The target is adrenal ferredoxin, with the sequence SSSEDKITIHFINRDGEKLTTQGKIGDSLLDVVVENNLDIDGFGACEGTLACSTCHLIFEDHIYEKLDAITDEENDMLDLAYGLTDRSRLGCQIYLTKSMDNMTVRVPDAVADARQSVDVGKNS

We start from this antibody Fv: VH: QVQLVQSGAEVKKPGASVKVSCKAFGYTFTDHLSHWVRQAPGQGLEWVGWINPGRGKTRYAQKFQGRVTMTRDTSISTAYMELSRLRSDDTAVYYCARGKDWFLLYVLDYWGQGTMVTVSS VL: DIQMTQSPSSVSASVGDRVTIACQASQSILNFLNWYQQRPGKAPQLLIYKASTLESGVPSRFSGSGSGTDFTLTINSLQPEDFATYYCQQDFTNPLTFGGGTKLEIK

Modelled complex:
């Protein structure tokens, strides 16, 4: 049944709220955000077409090390993301596997890429 | 070296308000949640809430909703907790504590020394 | 709200003993369980997070285990500085909640 193919994922949004949800193995992390209506403003603006970097997510070291190799196309688009880290990927390119169950992913402070003005989370 | 330094002890009467401060040293204040936890004399630990110093968002335990306000001043790396309409059962040591990092926001790795608030007539 | 139940509420032991402290959550919290040590008159200090990961600088005689609802803190070969009160805390969801504490006393 499809319920046995689901895993739990914890998104930390930019405010510090933990958004815990389930995703189906084989879905992308973008699919998970969209299908569960997670409160992450501006996430996935290009709907996974690699035309933007707004599905930028930051991974735990032990998860990141096991992700499929980044493609040149993803890497080029990811290089435009504000707040890029050595554990960054585009969520639309990351498909859920069983080993990702209970992982935590962080939403960066701004969802716009470097070609646009950056909201760095200042509160004043 | 990470350090959290809290304001001094307070004695208050029932119905008053208290504001406790917590100054952060040795880390980027806006990169970590600031939590508040209290401990009544001889009792266990009770979570009051947290503030995200960078964005100003707060989350409070339901018990304190409507009586607690958490604020911060990022220019001096200081978090504040104000508790109003004090009662004798609010007598406790109030601790600030920092969330460890963005993946471990609710793991409290460094704590202030505590501020004793005594509510008595 | 997730209720955290610690047992025992107190335990007497001697230097060199092995002690275990239990913590039970009212619902599954996966591995989102932290342990703190509080010496008399002092603020709590983090010992273990994510059920079994030792915080930097914590002696290896401390270990944590468990997942789901049942968790254990183990202290091997007790030292004089280990006589303190221990608290578990879930960080699975808001509000964060603590166990009632376990006081470890010298025999």
């Amino acid at each position: 049944s499809s319920s046995e193919d689901k895993i739990t994922i914890h998104f930390i949004n930019r405010d510090g709220e933990k958004l815990t949800t389930q995703g189906k193995i084989g879905d992308s992390l973008l699919d998970v955000v969209v299908e569960n209506n997670l409160d992450i403003d501006g996430f996935g603006a290009c709907e996974g077409t690699l035309a933007c970097s707004t599905c930028h997510l930051i991974f735990e070291d032990h998860i990141y090390e096991k992700l499929d190799a980044i493609t040149d196309e993803e890497n080029d688009m990811l290089d435009l993301a504000y707040g890029l880290t050595d554990r960054s990927r585009l969520g639309c390119q990351i498909y859920l596997t069983k080993s990702m169950d209970n992982m935590t992913v962080r939403v960066p402070d701004a969802v716009a890429d470097a070609r646009q003005s950056v909201d760095v989370g200042k509160n004043s | 070296q990470v350090q959290l330094v809290q304001s001094g002890a307070e004695v208050k009467k029932p119905g008053a308000s208290v504001k406790v401060s917590c100054k952060a040293f040795g880390y980027t204040f806006t990169d970590h949640l600031s939590h508040w936890v209290r401990q009544a004399p001889g009792q266990g630990l009770e979570w009051v809430g947290w503030i995200n110093p960078g964005r100003g968002k707060t989350r409070y335990a339901q018990k304190f909703q409507g009586r607690v306000t958490m604020t911060r001043d990022t220019s001096i790396s200081t978090a504040y907790m104000e508790l109003s309409r004090l009662r004798s059962d609010d007598t406790a040591v109030y601790y600030c504590a920092r969330g460890k990092d963005w993946f471990l926001l609710y793991v409290l790795d460094y704590w202030g020394q505590g501020t004793m608030v005594t509510v008595s007539s | 709200d997730i209720q955290m139940t610690q047992s025992p509420s107190s335990v007497s032991a001697s230097v060199g003993d092995r002690v275990t402290i239990a913590c039970q959550a009212s619902q599954s919290i996966l591995n989102f369980l932290n342990w703190y040590q509080q010496r008399p008159g002092k603020a709590p200090q983090l010992l273990i997070y994510k059920a079994s990961t030792l915080e930097s600088g914590v002696p290896s005689r401390f270990s944590g285990s468990g997942s789901g609802t049942d968790f254990t803190l183990t202290i091997n070969s007790l030292q004089p500085e280990d006589f303190a009160t221990y608290y578990c805390q879930q960080d699975f969801t808001n509000p964060l909640t603590f166990g009632g504490g376990t006081k470890l006393e010298i025999k």

Every structure and binding outcome here comes from a computational prediction, not a measurement.

The first trial changes heavy chain (HC) arginine 55 to glutamate, numbering each chain sequentially. This variant is predicted to lose much of its affinity. HC Arg55, in CDR-H2, forms a salt bridge with target Asp15, lies against target Arg14 despite their like charges, and hydrogen bonds through its backbone to target Asn123. The variant cannot be placed reliably, but a plausible reading is that glutamate turns the attraction to Asp15 into repulsion.

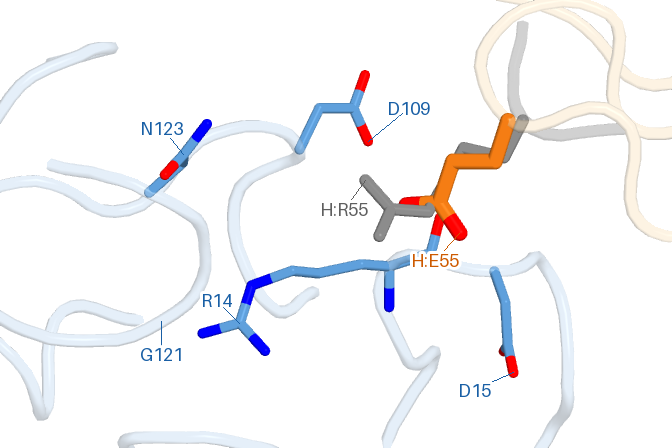
HC arginine 55 (gray) to glutamate (orange), with target residues including Arg14, Asp15 and Asn123 in blue. Here and below, any dashes link polar atoms that lie close in one sampled model; only those that persist from model to model count as bonds in the text.

Next come two edits in CDR-H3, HC tryptophan 102 to arginine and HC tyrosine 106 to lysine. With these introduced, predicted affinity falls sharply. HC Trp102 rests against target Arg106, while HC Tyr106 lies along target Lys18 and hydrogen bonds to the backbone of target Gly16 and Lys18. The new arrangement is uncertain. Each edit puts a positive charge where an aromatic ring met a basic residue, so either could be responsible.

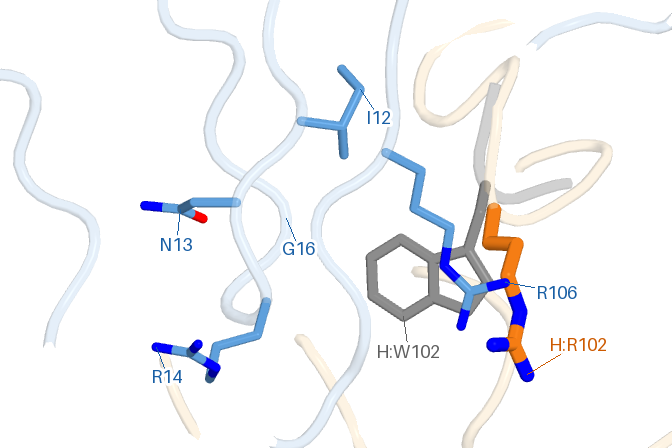
HC tryptophan 102 to arginine, overlaid on the earlier pose, with target Ile12, Arg14 and Arg106.

We then pair HC glycine 54 to phenylalanine with light chain (LC) aspartate 91 to glutamine. Of the two designs, the starting one is by far the better predicted binder. HC Gly54 only grazes target Asn123, and LC Asp91, in CDR-L3, hydrogen bonds through its backbone to target Lys18. No dependable structure emerges. The ring may crowd CDR-H2, or the lysine may miss its acidic neighbor.

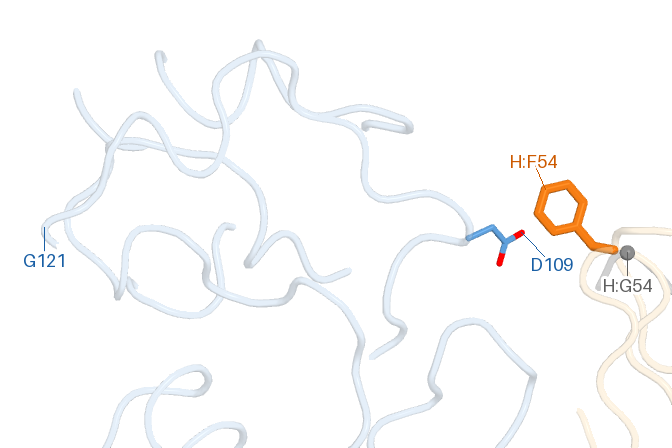
HC glycine 54 to phenylalanine, with target Asp109 and Gly121.

Now take HC phenylalanine 103 to tryptophan. This variant loses predicted affinity. HC Phe103, in CDR-H3, nestles among target Ile58, Phe59, Glu60, Thr104, Val105 and Arg106. The larger indole may not fit that surface, though its position is too uncertain to say.

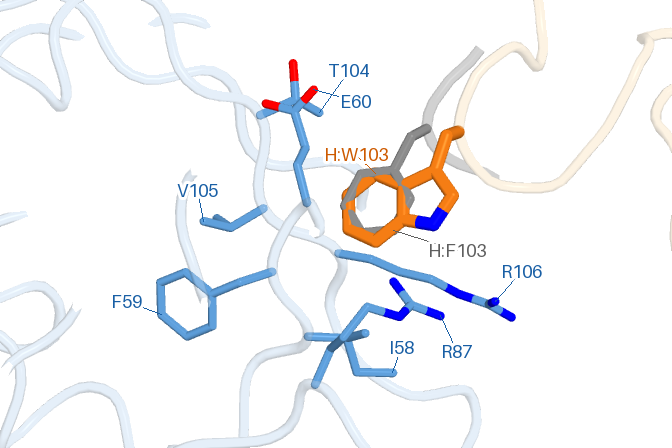
HC phenylalanine 103 to tryptophan, with target Ile58 to Glu60 and Thr104 to Arg106.

Back in CDR-H2, the edit is HC arginine 55 to leucine. With it, modelled affinity drops steeply, and the complex has no well-defined arrangement. Leucine offers a nonpolar surface that could meet target Arg14, but it cannot form the salt bridge to target Asp15, which suggests that packing alone is not enough here.

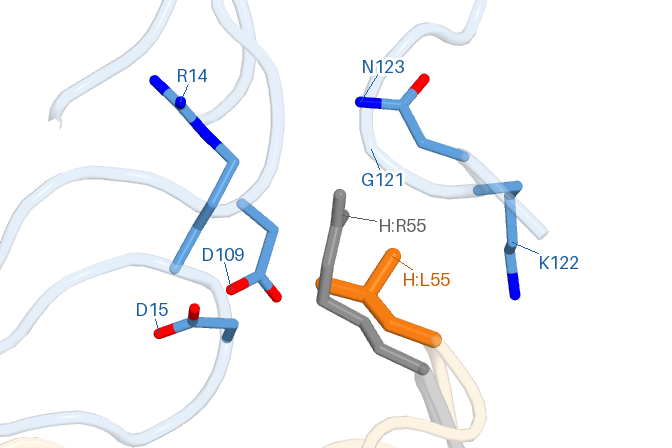
HC arginine 55 to leucine, with target Arg14, Asp15 and Asn123.

The next trial combines HC arginine 55 to tyrosine with HC glycine 56 to serine. The starting design is expected to be much the stronger binder. Tyrosine lacks the charge that pairs with target Asp15. HC Gly56 only brushes target Asn123, but replacing a glycine can restrict a loop's shape. We have no trustworthy model of the new contacts, and the two effects cannot be separated.

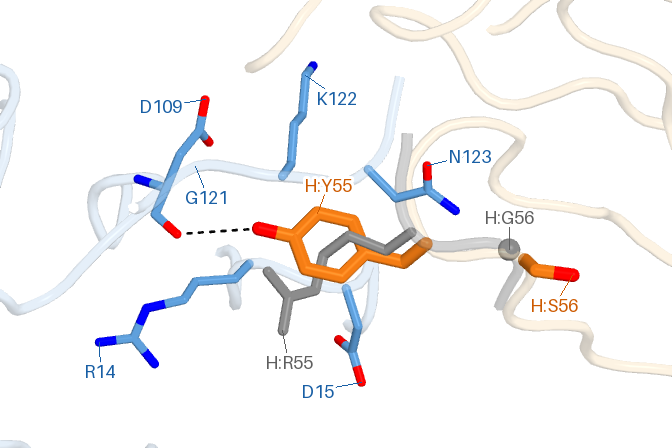
HC arginine 55 to tyrosine and glycine 56 to serine, with target Arg14, Asp15 and Asn123.

What about HC arginine 55 to lysine? The variant loses a great deal of predicted affinity, and its placement is unresolved. Lysine keeps the positive charge, so charge alone seems insufficient. Arginine's longer reach and flat guanidinium group may be what let it pair with target Asp15 while lying against target Arg14.

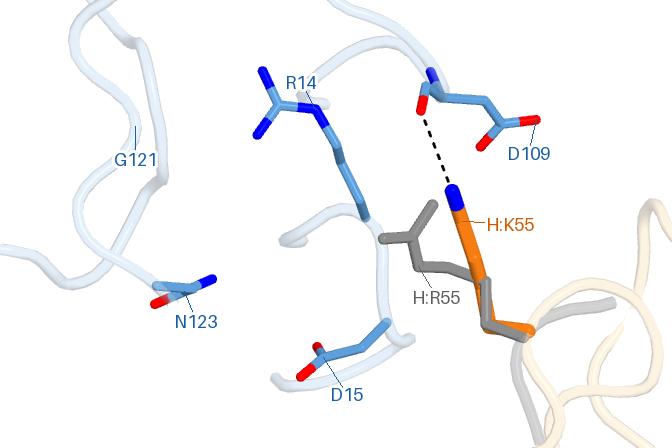
HC arginine 55 to lysine, with target Arg14, Asp15 and Asp109.

In CDR-L3, we change LC phenylalanine 92 to leucine. With this edit, predicted affinity rises, and the variant becomes the best design so far. LC Phe92 makes a backbone hydrogen bond to target Lys18, whereas leucine only skims target His10, Lys18 and Thr20. These lighter contacts do not explain the gain, although a smaller side chain may be easier to accommodate. We carry the leucine forward.

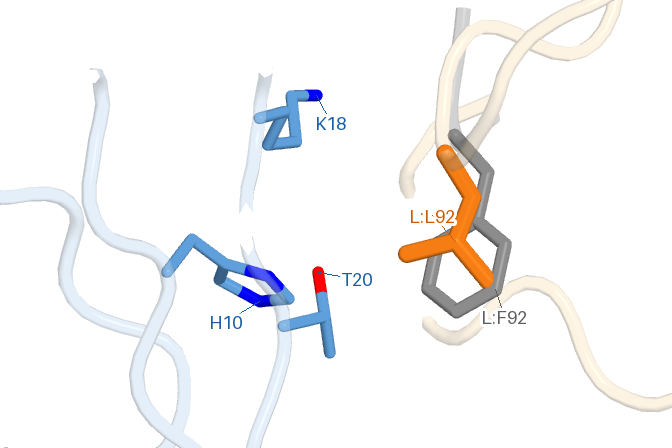
LC phenylalanine 92 to leucine, with target His10, Lys18 and Thr20.

In CDR-H1, the edit is HC leucine 33 to aspartate. Between this variant and the best design so far, the prediction strongly favors the latter. HC Leu33 sits in glancing contact with target Asp15 and Gly16. The variant gives no reliable geometry, but a carboxylate here would probably be repelled by Asp15.

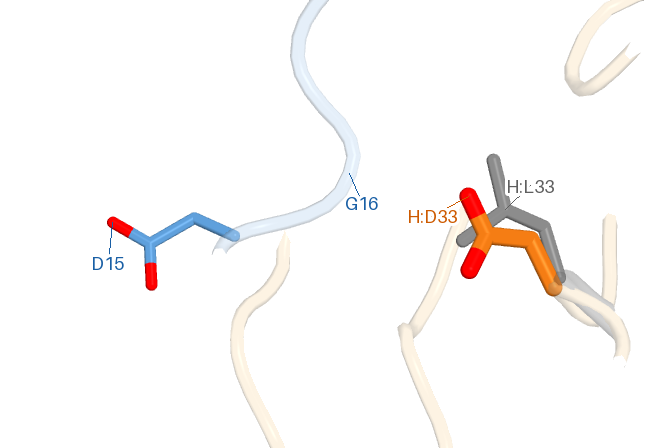
HC leucine 33 to aspartate, with target Asp15 and Gly16.

Next is HC tyrosine 106 to isoleucine. This variant suffers a large loss of computed affinity, with no clear binding arrangement. Tyrosine lies against target Lys18 and hydrogen bonds to the backbone of that target strand. Isoleucine has neither a ring nor a hydroxyl, and the same is true of the lysine tried earlier, so that combination may be what this site needs.

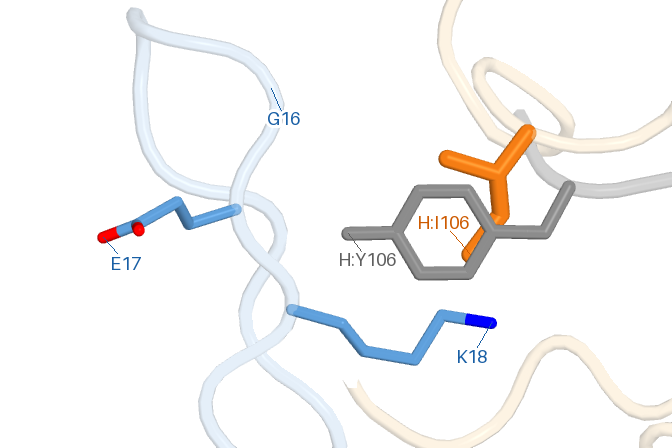
HC tyrosine 106 to isoleucine, with target Gly16, Glu17 and Lys18.

We now change LC leucine 92 to glycine. With glycine in place, predicted affinity falls a long way. No side chain remains to meet target His10, Lys18 and Thr20, and the complex cannot be modelled with confidence. Since leucine outperforms both phenylalanine and glycine, a medium size may fit best, and glycine may also loosen the loop.

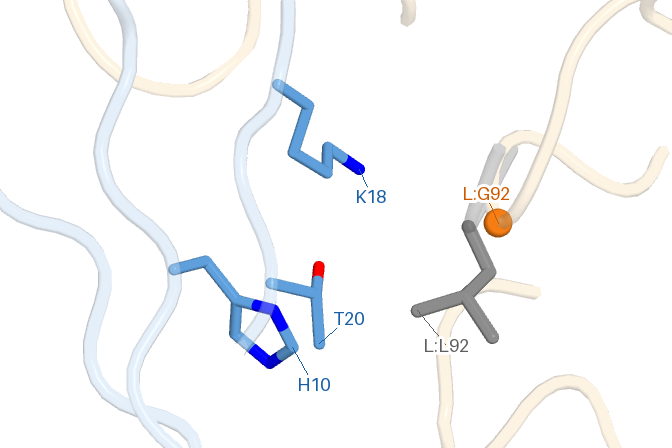
LC leucine 92 to glycine, with target His10, Lys18 and Thr20.

The following trial joins HC serine 34 to methionine with HC tryptophan 102 to methionine. Here the better predicted binder is the variant, and both edits are carried forward. HC position 34, in CDR-H1, makes no consistent target contact before or after. HC Met102 keeps tryptophan's contact with target Arg106, adds a backbone hydrogen bond to it, and reaches target Ile58. Elsewhere, HC Arg55 gains a hydrogen bond to the backbone of target Asp109. A flexible side chain may let CDR-H3 settle closer, but HC Met34 could help from within the antibody, so neither edit gets sole credit.

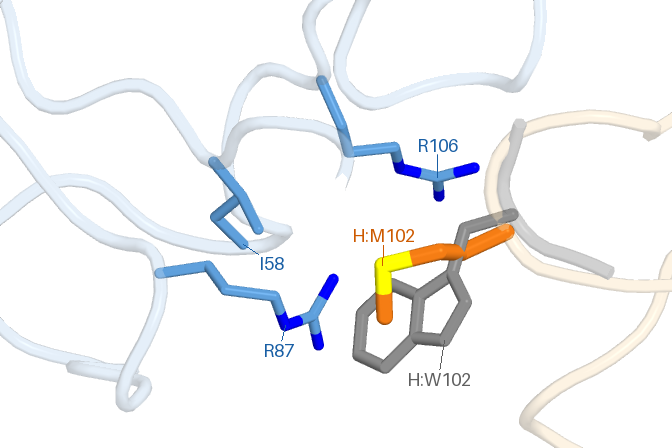
HC tryptophan 102 to methionine, with target Ile58, Arg87 and Arg106.

Now consider HC phenylalanine 103 to proline. The variant is predicted to lose affinity heavily. Proline retains most of the ring's neighbors but no longer reaches target Ile58. The damage also spreads: hydrogen bonds from HC Met102 to target Arg106 and from LC Asn31 to target Asn102 disappear, as does the contact of HC Leu105 with target Gly16. Proline's constrained backbone probably distorts the loop.

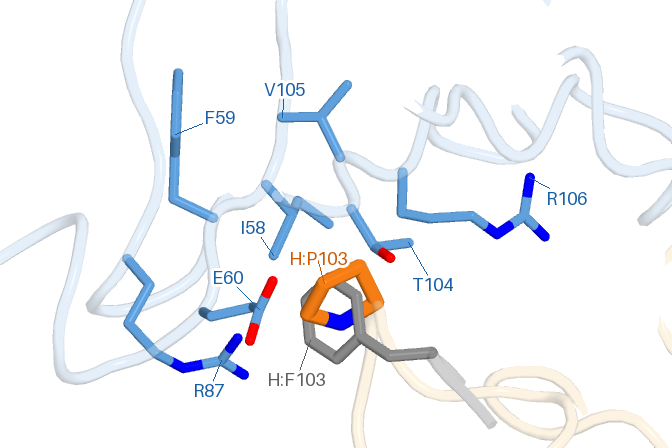
HC phenylalanine 103 to proline, with target Ile58 to Glu60 and Thr104 to Arg106.

Then we have HC arginine 55 to aspartate together with LC phenylalanine 32 to asparagine. With both introduced, modelled affinity falls. HC Asp55 scarcely meets target Arg14 and Asp15, and loses the salt bridge and the bond to target Asp109. In CDR-L1, LC Asn32 trades packing against target His10 for a hydrogen bond to target Asn102. LC Leu30 picks up contacts with target Thr8 and Asn102, and LC Lys50 a salt bridge with target Glu60. These may cushion the loss, though the parent design also differs from that of the earlier HC Arg55 trials.

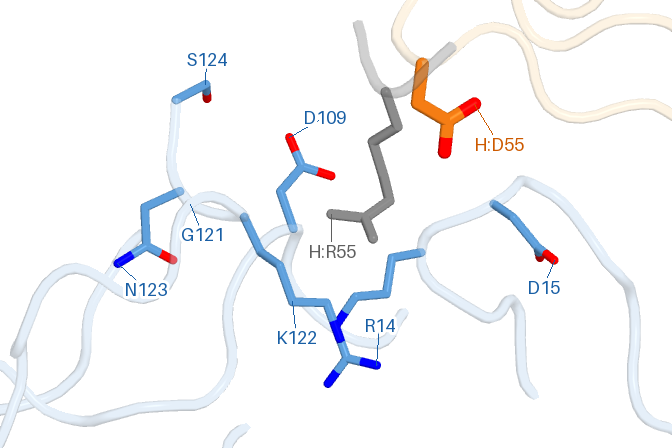
HC arginine 55 to aspartate, with target Arg14, Asp15 and Asp109.

Another pair is HC lysine 57 to leucine and HC methionine 102 to aspartate. The best design so far is predicted to bind far better than this variant. HC Leu57 still contacts target Asp15, as lysine does, but Asp15 loses its salt bridge with HC Arg55 and its backbone hydrogen bond with HC Asn52. HC Trp50 also leaves target Glu17. HC Asp102 touches target Arg106 without forming a salt bridge, and gives up both the backbone bond and target Ile58. A new contact between LC Phe32 and target Lys18 apparently cannot compensate, and either edit could be at fault.

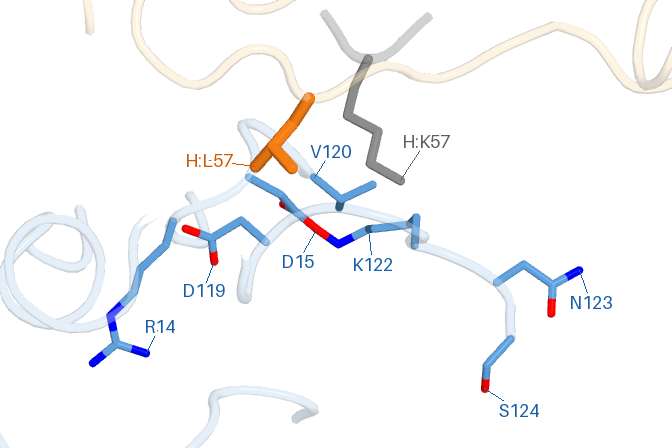
HC lysine 57 to leucine, with target Arg14, Asp15 and Asn123.

We turn to HC phenylalanine 103 to leucine. This variant gives up predicted affinity. Leucine stays against target Glu60, Thr104, Val105 and Arg106 but misses Ile58 and Phe59, and LC Asn31 loses its hydrogen bond to target Asn102. Set beside tryptophan and proline, this suggests that the site selects for phenylalanine's size and shape as well as its hydrophobicity.

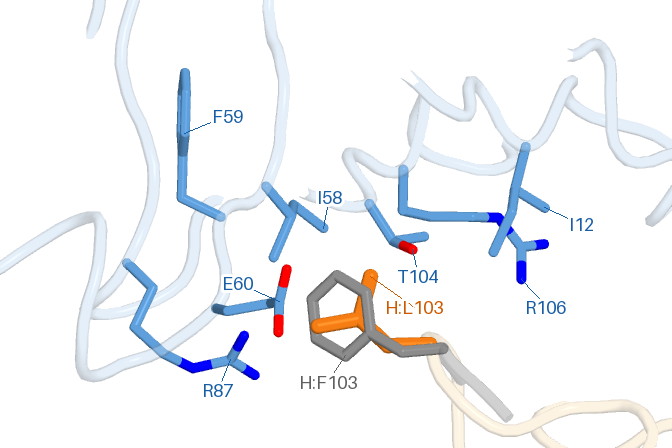
HC phenylalanine 103 to leucine, with target Ile58, Phe59, Glu60 and Arg106.

Nearby in CDR-H3, we change HC leucine 105 to valine. With valine introduced, predicted affinity rises, and the edit is kept. Valine holds on to target Ile12 but releases target Gly16, which also loses its contact with HC Trp50 and its hydrogen bond with HC Tyr106. In exchange, HC Leu33 settles against Gly16 and HC Arg59 against target Glu17. The shorter side chain may let its neighbors repack more favorably, though these mixed changes do not establish the reason.

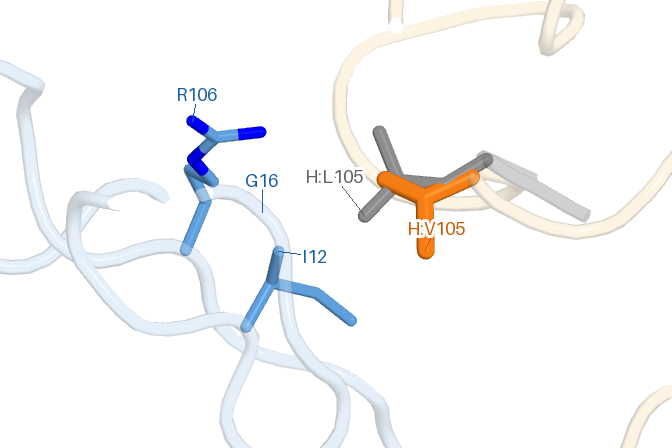
HC leucine 105 to valine, with target Ile12, Gly16 and Arg106.

That variant is the best overall, carrying HC Met34, HC Met102, HC Val105 and LC Leu92. It is predicted to bind far better than the start, with a confidently modelled interface. Its sequence is VH: QVQLVQSGAEVKKPGASVKVSCKAFGYTFTDHLMHWVRQAPGQGLEWVGWINPGRGKTRYAQKFQGRVTMTRDTSISTAYMELSRLRSDDTAVYYCARGKDMFLVYVLDYWGQGTMVTVSS VL: DIQMTQSPSSVSASVGDRVTIACQASQSILNFLNWYQQRPGKAPQLLIYKASTLESGVPSRFSGSGSGTDFTLTINSLQPEDFATYYCQQDLTNPLTFGGGTKLEIK

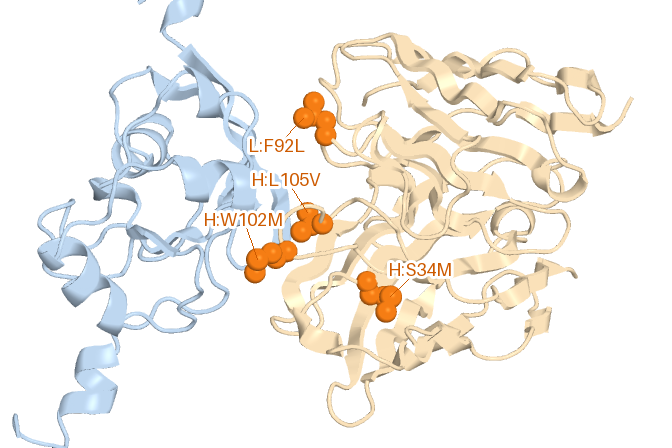
The final complex, with the target in pale blue, the binder in pale orange and side chains that differ from the start as orange spheres.

So what does this target want? Around target Asp15 and Glu17, the predictions favor a basic, hydrogen-bonding CDR-H2, with arginine specifically at HC 55, supported in the model by HC Asn52, Lys57 and Arg59. At target Lys18, they favor tyrosine at HC 106, with LC Asp91 supplying a salt bridge. On the surface running from target Ile58 across to Arg106, they favor phenylalanine at HC 103 beside a flexible methionine at HC 102, the latter introduced only together with HC Met34. Modest aliphatic side chains do best at HC 105 and LC 92, namely valine and leucine respectively.

The predictions argue against replacing HC Arg55, even with lysine, and against an acid at HC 33, near target Asp15. They also disfavor resizing HC Phe103 or putting proline there, giving up HC Tyr106, and trimming LC 92 all the way to glycine.